Client: The target is the ribonuclease P protein component from Helicobacter: MKLDSLKTKAEFDFIYKNARRFFHKSFVLYALRISHYKPKHFKDKRILEGIKSHQATLYLGLSISRKIGKANKRNLIKRRVRAIVYENRATFADFIFVFVAKEGITNVDFATLRADILFSFVKICEMYAKAPKAPMSRIES

The starting nanobody is: QVQLVETGGGLVQPGGSLRLSCTASGFTFSLYTMTWYRQAPGKQRELVAVILAGGGYTNYTDSVRGRFTISRDNTKNMVYLQMNSLKPEDTAVYYCNVLLGDSWGQGTQVTVSS

Here is the predicted structure of the unmutated complex.
Amino acid sequence: MKLDSLKTKAEFDFIYKNARRFFHKSFVLYALRISHYKPKHFKDKRILEGIKSHQATLYLGLSISRKIGKANKRNLIKRRVRAIVYENRATFADFIFVFVAKEGITNVDFATLRADILFSFVKICEMYAKAPKAPMSRIES
Amino acid sequence: QVQLVETGGGLVQPGGSLRLSCTASGFTFSLYTMTWYRQAPGKQRELVAVILAGGGYTNYTDSVRGRFTISRDNTKNMVYLQMNSLKPEDTAVYYCNVLLGDSWGQGTQVTVSS
């Protein structure tokens, strides 16, 4: 399973607009389920197709502002979040994520960050599980 | 094809215990987060517990925290739910699944009644 990155402002803005999210004291996690999402606007459809053209099974954008700390601390947070997402890539498949760091995250140890990210993802999945099911379709193969 | 078989349900008095088992096949079990759901009559199916692929992280809905324990055995492709201090409001059909899975087993009935 392949993890790829979001890179452009348009890709991040697309996720901020369209994804479900969970607010934690140290970060915000956005997650959009690719197979569930139906773009309403042509612009959103083109951005999504641009992301999917990299043929990964999951995607991660990191938003870690200079307010968070010096470059070495920001890079440590990025590396930790990527590692957590990669180690759980089978579970996270079919999602586009954006992780937005908040002040204070530099005081959170790795085990706590890992537990908090995973908790946030499970809560987002509960939001997707509560969505109405599509009407009955033809038998899958 | 994903197949899930839940067992271990039954009738138990309040305060009692049950251990549910789930046998999974048709996918690489050790790579996936496993969940227990329950559905009481007339209610929507709700998440009860989750265990990650590596087994190092578990979590629970608030109403069962401290009473229920999810575990897994990747060598046997099994996930378990130990239910202690059972209450009448725990009465439901219990289902295991892959997180966000669309394939469901028959479930196992748990009834807590005096």
């Amino acid at each position: 399973m392949k993890l790829d990155s979001l890179k452009t402002k348009a890709e991040f803005d697309f996720i901020y607009k369209n994804a479900r999210r969970f607010f934690h004291k140290s970060f915000v996690l956005y997650a959009l389920r690719i197979s569930h999402y139906k773009p309403k606007h042509f612009k959103d459809k083109r951005i999504l197709e641009g992301i999917k053209s990299h043929q990964a099974t999951l995607y991660l954008g990191l938003s870690i502002s200079r307010k968070i700390g010096k470059a070495n601390k920001r890079n440590l947070i990025k590396r930790r979040v990527r590692a957590i997402v990669y180690e759980n890539r089978a579970t996270f498949a079919d999602f586009i994520f954006v992780f937005v760091a908040k002040e204070g995250i530099t005081n959170v140890d790795f085990a706590t960050l890992r537990a908090d990210i995973l908790f946030s993802f499970v809560k987002i999945c509960e939001m997707y599980a509560k969505a109405p099911k599509a009407p009955m379709s033809r038998i899958e193969s | 094809q994903v197949q899930l078989v839940e067992t271990g349900g039954g009738l138990v008095q309040p305060g009692g215990s049950l251990r549910l088992s789930c046998t999974a096949s048709g996918f690489t079990f050790s790579l996936y987060t496993m969940t227990w759901y329950r559905q009481a009559p007339g209610k929507q199916r709700e998440l009860v517990a989750v265990i990650l692929a590596g087994g190092g992280y578990t979590n629970y809905t608030d109403s069962v925290r401290g009473r229920f324990t999810i575990s897994r055995d990747n060598t046997k492709n099994m996930v378990y739910l130990q239910m202690n201090s059972l209450k009448p409001e725990d009465t439901a059909v219990y289902y295991c699944n892959v997180l966000l899975g669309d394939s469901w087993g028959q479930g196992t009935q748990v009834t807590v009644s005096s």

Consultant: All the structures and binding effects discussed here are computed, not measured in a laboratory.

Client: Numbering each chain sequentially, the first trial is T33H in the binder's CDR1. How does it fare?

Consultant: It is predicted to be harmful. The binder's Thr33 rests against the target's Thr91 and hydrogen-bonds to it, whereas the histidine variant has no reliable placement. The ring may be too bulky for that spot.

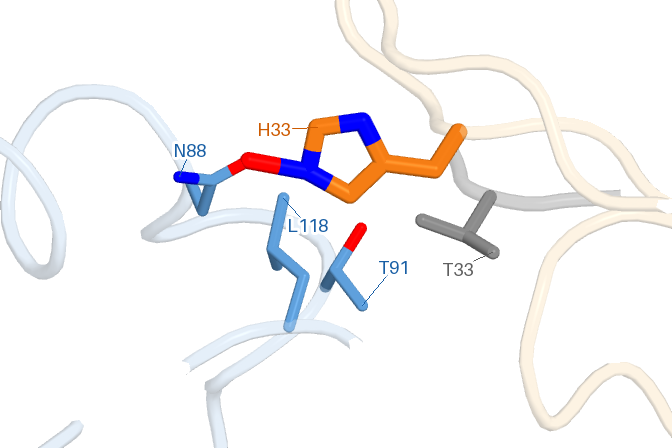
T33H beside target Asn88, Thr91 and Leu118, with the old side chain gray, the new one orange and target residues blue. Here and below, any dashes link polar atoms that lie close in one sampled model; a bond that most other predictions lack is treated as absent in the text.

Client: What about Y32R in CDR1, with L99G and L100G in CDR3?

Consultant: Computed binding goes down. The binder's Tyr32 has no stable partner, but Leu99 lies against target Phe121 and Cys125, and Leu100 against target Arg33, Phe95 and Cys125. Glycines remove those side chains and loosen the loop, which may be why no clear binding mode emerges.

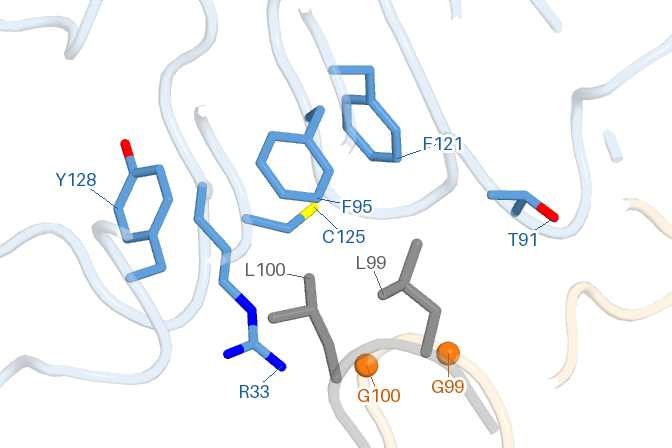
L99G and L100G overlaid on the earlier pose, near target Phe95, Phe121 and Cys125.

Client: And L31R, Y32I, Y57W and L100S together?

Consultant: That scores below the starting design. The binder's Leu31 only grazes target Ala90, but Tyr57 in CDR2 contacts target Ala115 and Leu118 and hydrogen-bonds to the Phe119 backbone. Disturbing both it and the binder's Leu100 could be costly, though the variant's placement is too uncertain to tell.

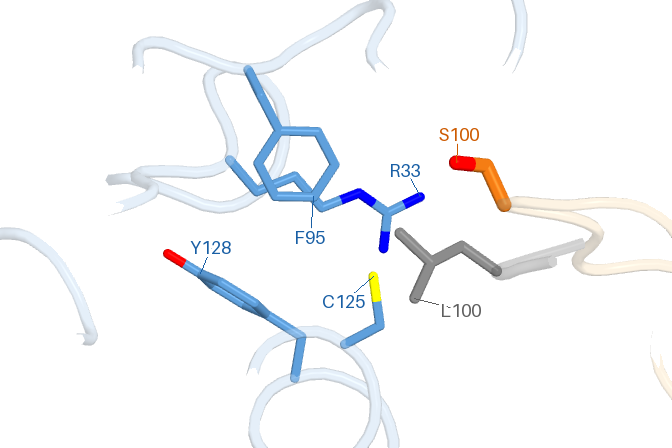
L100S superimposed on the earlier pose, with target Arg33, Phe95 and Cys125.

Client: The next trial combines Y32F, Y57L, L99P and L100Y.

Consultant: It is predicted to be harmful, and yields no dependable pose. Leucine cannot reproduce a tyrosine's side-chain hydrogen bond at binder position 57, and proline may bend CDR3 away from target Phe121 and Cys125. Neither explanation is tested separately.

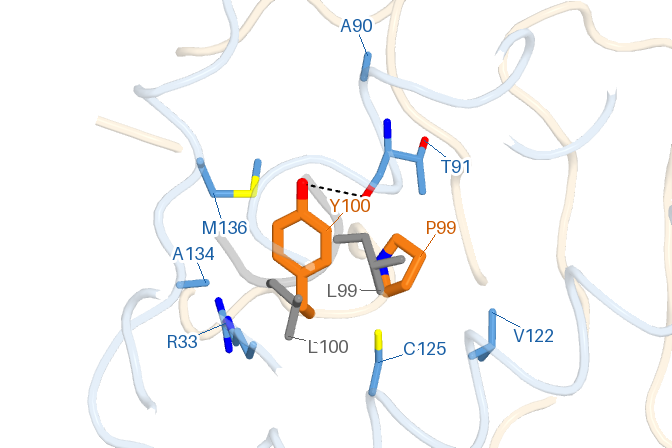
L99P and L100Y with target Arg33, Thr91, Val122 and Cys125.

Client: What does L52N do alone in CDR2?

Consultant: Computed binding stays about level, so the starting design remains the current lead. The binder shifts, and asparagine meets target Leu118 as leucine did. That contact apparently does not require a hydrophobic side chain.

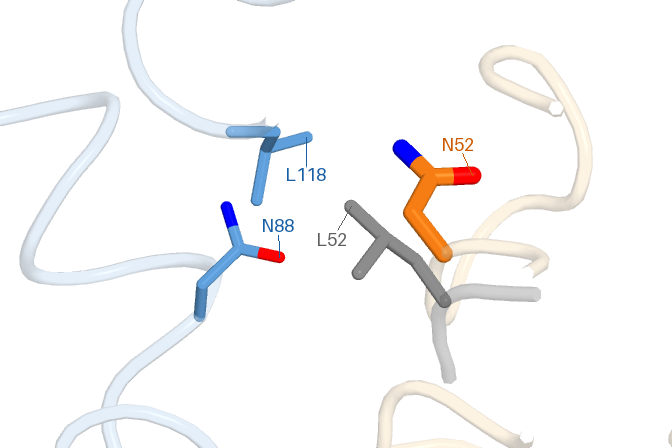
L52N next to target Asn88 and Leu118.

Client: How about Y32L, Y57R and L100A?

Consultant: The set scores below the current lead and cannot be placed with confidence. Alanine probably gives up much of the binder's Leu100 packing, while arginine puts a positive charge where tyrosine met target Ala115 and Leu118. The individual costs are unknown.

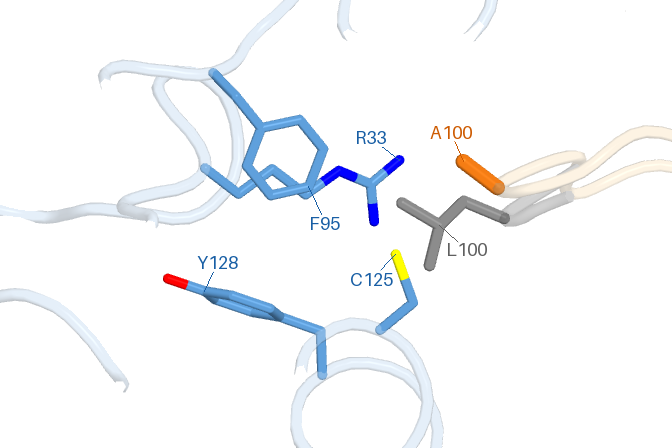
L100A laid over the earlier pose, near target Arg33, Phe95 and Cys125.

Client: And T33I with A53V?

Consultant: They are predicted to be harmless, but bring no gain and are not kept. In a shifted pose, the binder's Ile33 still lies against target Thr91 and bonds to it through its own backbone, suggesting the threonine hydroxyl is dispensable. The binder's Val53 brushes target Asn88 and Thr91, where alanine had no regular contact, and its Tyr32 now reaches target Ala90.

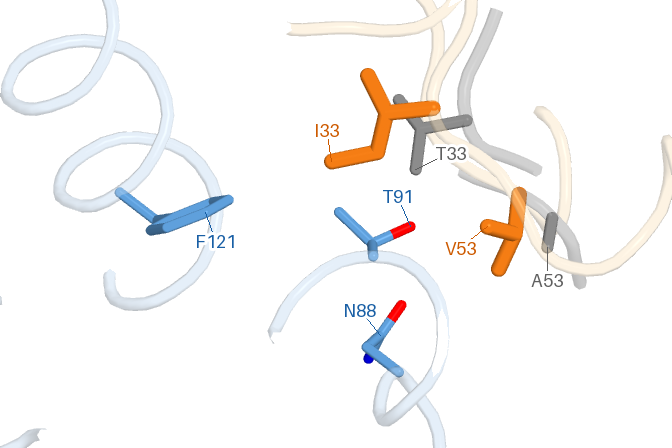
T33I and A53V with target Asn88, Thr91 and Phe121.

Client: What happens with L52G, A53V, L99A and L100K?

Consultant: Computed binding goes up sharply, and this becomes the current lead. Where the binder's Leu100 offered only packing, Lys100 hydrogen-bonds to the backbone of target Ala90, Thr91 and Ala93. It also lies against target Thr91 and Phe121, and its own backbone bonds to target Arg33. A helix ends near target Ala93, and the exposed carbonyls at a helix end generally suit a positively charged donor.

The smaller Gly52 only skims target Leu118, Ala99 lightly touches target Thr91, Phe121, Val122 and Cys125, and Val53 grazes target Glu87 and Asn88. Less bulk may let the binder resettle: its Tyr32 gains target Ala90 and Thr91, and its Thr35 gains Val122, while its Thr33 loses a hydrogen bond to Thr91 and its Leu47 leaves Glu126. The credit belongs to the four substitutions jointly.

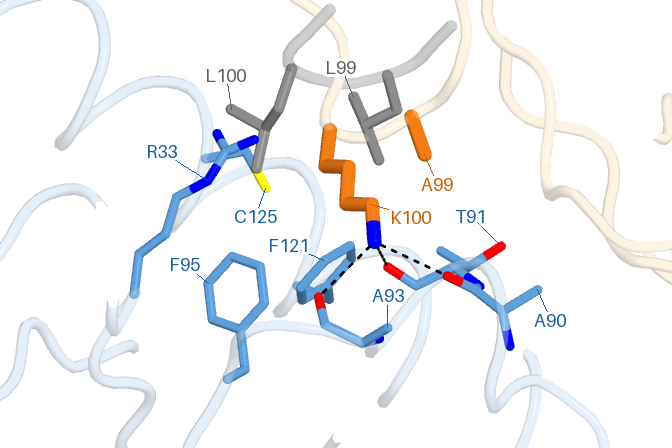
L99A and L100K among target Arg33, Ala90, Thr91, Ala93 and Phe121.

Client: From there, what do V53A, G54S, Y57F and K100I give?

Consultant: A score far below the current lead, with no trustworthy pose. The binder's Val53 and Gly54 had little or no contact, and its Tyr57 leaned on target Arg114. Isoleucine cannot supply lysine's side-chain hydrogen bonds, a plausible cause that this trial does not isolate.

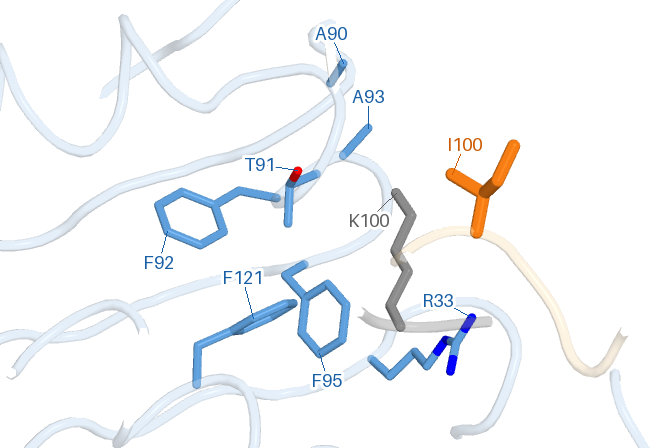
K100I overlaid on the earlier pose, beside target Ala90, Thr91 and Ala93.

Client: What about A99M with K100Y?

Consultant: The pair is predicted to be very harmful. Methionine adds bulk where the binder's Ala99 sat lightly near target Phe121 and Cys125, and tyrosine removes the charge at the helix end. Either could explain why the variant finds no settled position.

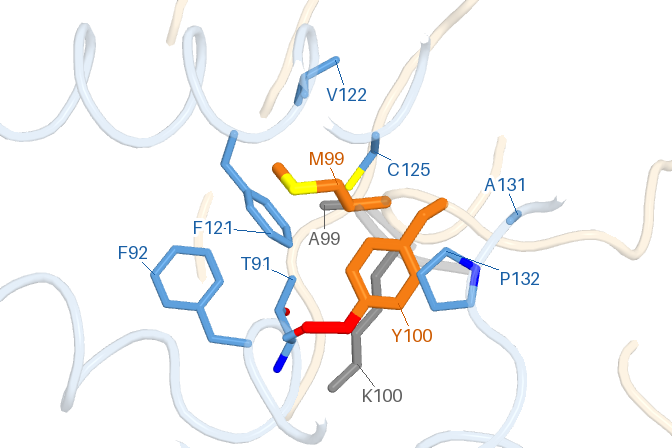
A99M and K100Y with target Thr91, Phe121, Val122 and Cys125.

Client: And K100E by itself?

Consultant: Computed binding goes down steeply, and the pose becomes unreliable. This isolates the binder's position 100. Glutamate's carboxylate cannot donate hydrogen bonds to the backbone of target Ala90, Thr91 and Ala93, and those carbonyls probably repel it.

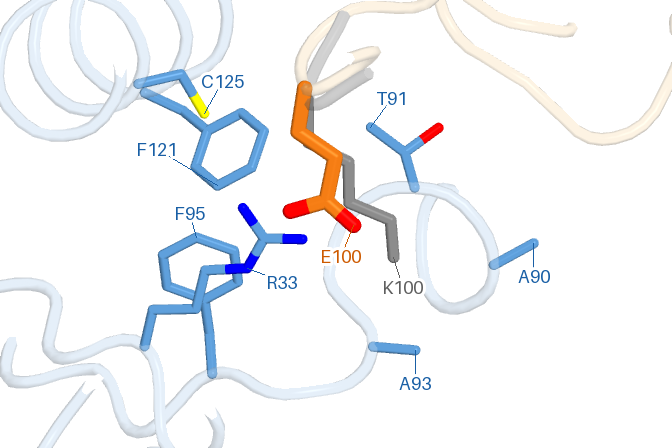
K100E near target Arg33, Ala90, Thr91 and Ala93.

Client: How do Y32W, Y57E and T58S fare?

Consultant: They are predicted to be helpful, and all carry forward. The binder's Glu57 keeps tyrosine's contact with target Arg114 and adds Leu118. An acid may suit that arginine's surroundings, although the target's negative Glu87 is also close. The binder's Trp32 still rests on target Ala90 and Thr91, and Ser58 brushes target Ala115 as threonine did. Elsewhere, binder Val50 gains target Phe119, while Lys100 loses its backbone bond to target Arg33.

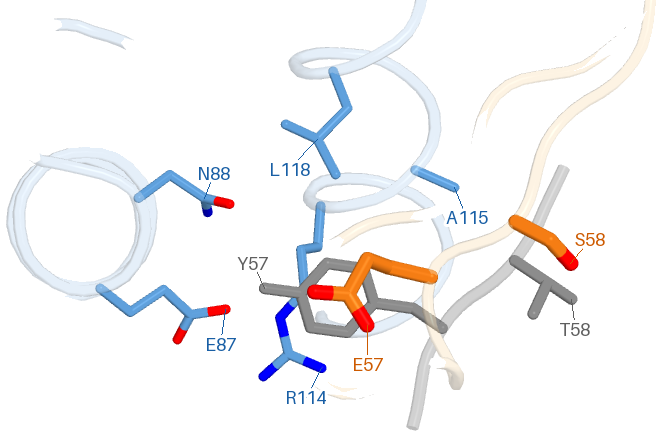
Y57E and T58S with target Glu87, Arg114, Ala115 and Leu118.

Client: Next come T33S, T35I, N59I and K100R.

Consultant: That combination scores below the current lead. The binder's Arg100 retains the bonds to the helix end but brings its charge close to target Arg33. Its Ile59 contacts target Ala115, Leu118 and Phe119, yet forfeits asparagine's hydrogen bonds to Asp116 and the Ala115 backbone. As the pose moves, binder Tyr37 loses its bond and packing with target Glu126, and binder Val50 leaves Phe119.

There are gains too: binder Ser33 bonds to target Asn88, binder Glu57 forms a salt bridge with Arg114, and binder Ala99 settles against Phe121, while Ile35 preserves the contact with target Val122. The lost bonds and charge repulsion may outweigh these.

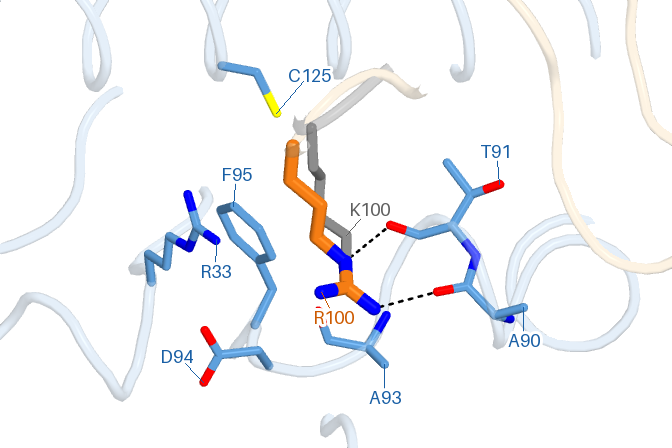
K100R beside target Arg33, Ala90, Thr91, Ala93 and Phe95.

Client: What does W32Y do, restoring the tyrosine?

Consultant: Computed binding goes up, making this the current lead. Either ring lies on target Ala90 and Thr91, but the binder's neighboring Thr33 now hydrogen-bonds to target Asn88, perhaps helped by the smaller ring. This suggests that the earlier gain came from Y57E, T58S or both.

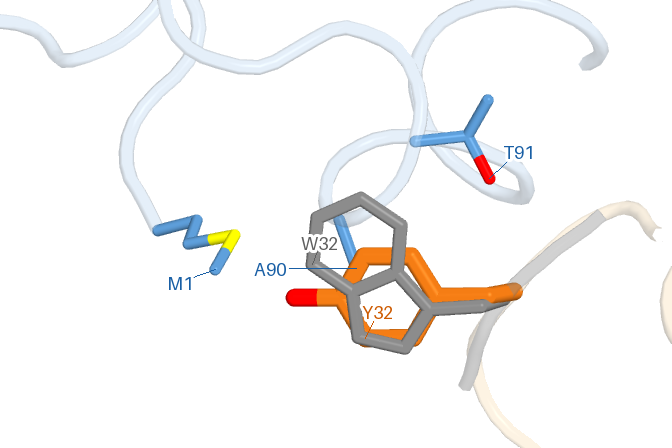
W32Y with target Met1, Ala90 and Thr91.

Client: And Y32R paired with T33V?

Consultant: It scores above the current lead and replaces it. The binder's Arg32 maintains the contacts with target Ala90 and Thr91. Its Val33 gives up the bond to target Asn88, keeps the packing and backbone bond with Thr91, and adds Leu118, a natural partner for a nonpolar side chain. Binder Lys100 loses its bond to Ala90 and its packing against Thr91, so the contacts only partly explain the gain. Y32R also appeared in a losing trial alongside two glycines, which shows why a group's outcome cannot be assigned to each member.

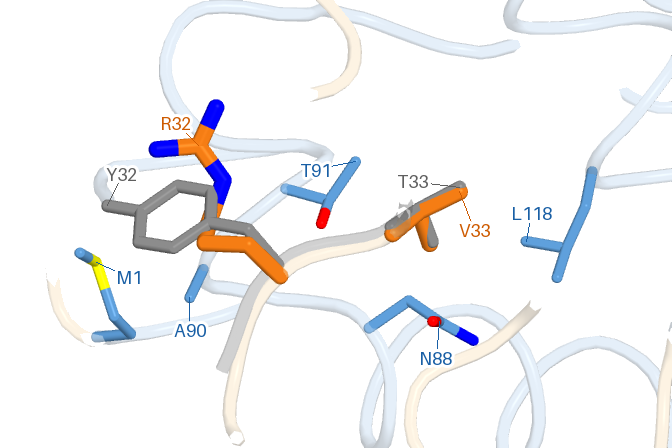
Y32R and T33V near target Asn88, Ala90, Thr91 and Leu118.

Client: What about V33Y with K100A?

Consultant: They are predicted to be strongly harmful, leaving no convincing pose. Tyrosine may crowd the space where the binder's Val33 meets target Thr91 and Leu118. Alanine lacks lysine's reach toward target Arg33, Phe95 and Cys125, and its amine for bonding to the Thr91 and Ala93 backbone.

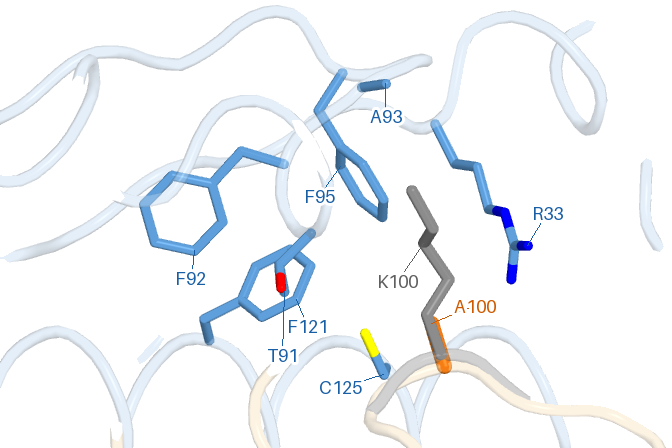
K100A superimposed on the earlier pose, with target Arg33, Thr91, Ala93 and Phe95.

Client: Which design is best overall?

Consultant: The one carrying Y32R, T33V, L52G, A53V, Y57E, T58S, L99A and L100K, whose predicted binding is far above the start: QVQLVETGGGLVQPGGSLRLSCTASGFTFSLRVMTWYRQAPGKQRELVAVIGVGGGESNYTDSVRGRFTISRDNTKNMVYLQMNSLKPEDTAVYYCNVAKGDSWGQGTQVTVSS

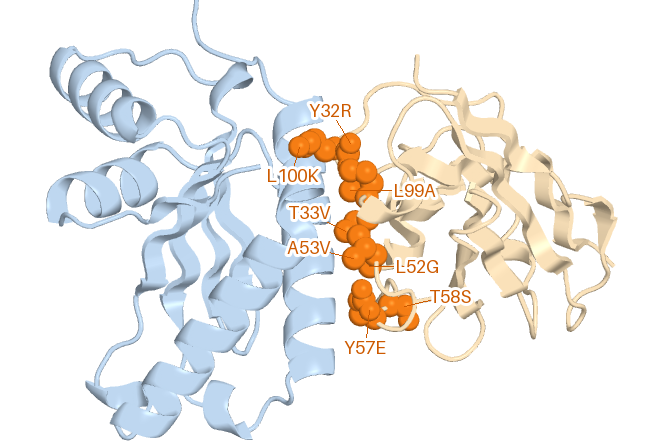
The final complex, with the target pale blue, the binder pale orange and side chains that differ from the start as orange spheres.

Client: So what does this target want from a binder?

Consultant: The predictions favor lysine at binder position 100, bonding to the backbone of target Thr91 and Ala93 while lying against Arg33, Phe95 and Cys125. In CDR1, they favor arginine at 32 over target Ala90 and Thr91, paired with a compact valine at 33. Small residues at 52 and 99 accompany the large gain, though their own share is unknown.

Along the target's helix, the binder's Thr35, Leu47 and Val50 cover the hydrophobic patch of Leu118, Phe119 and Val122. Polar residues flank it: binder Asn59 bonds to target Ala115 and Asp116, framework Tyr37 bonds to target Glu126, and binder Glu57 lies against target Arg114.

The clearest thing to avoid is an acid at binder position 100. On weaker evidence from combined substitutions, the predictions also disfavor other replacements for that lysine and the loss of Asn59's hydrogen bonds. Rings at binder position 33 fare poorly both alone and in combination.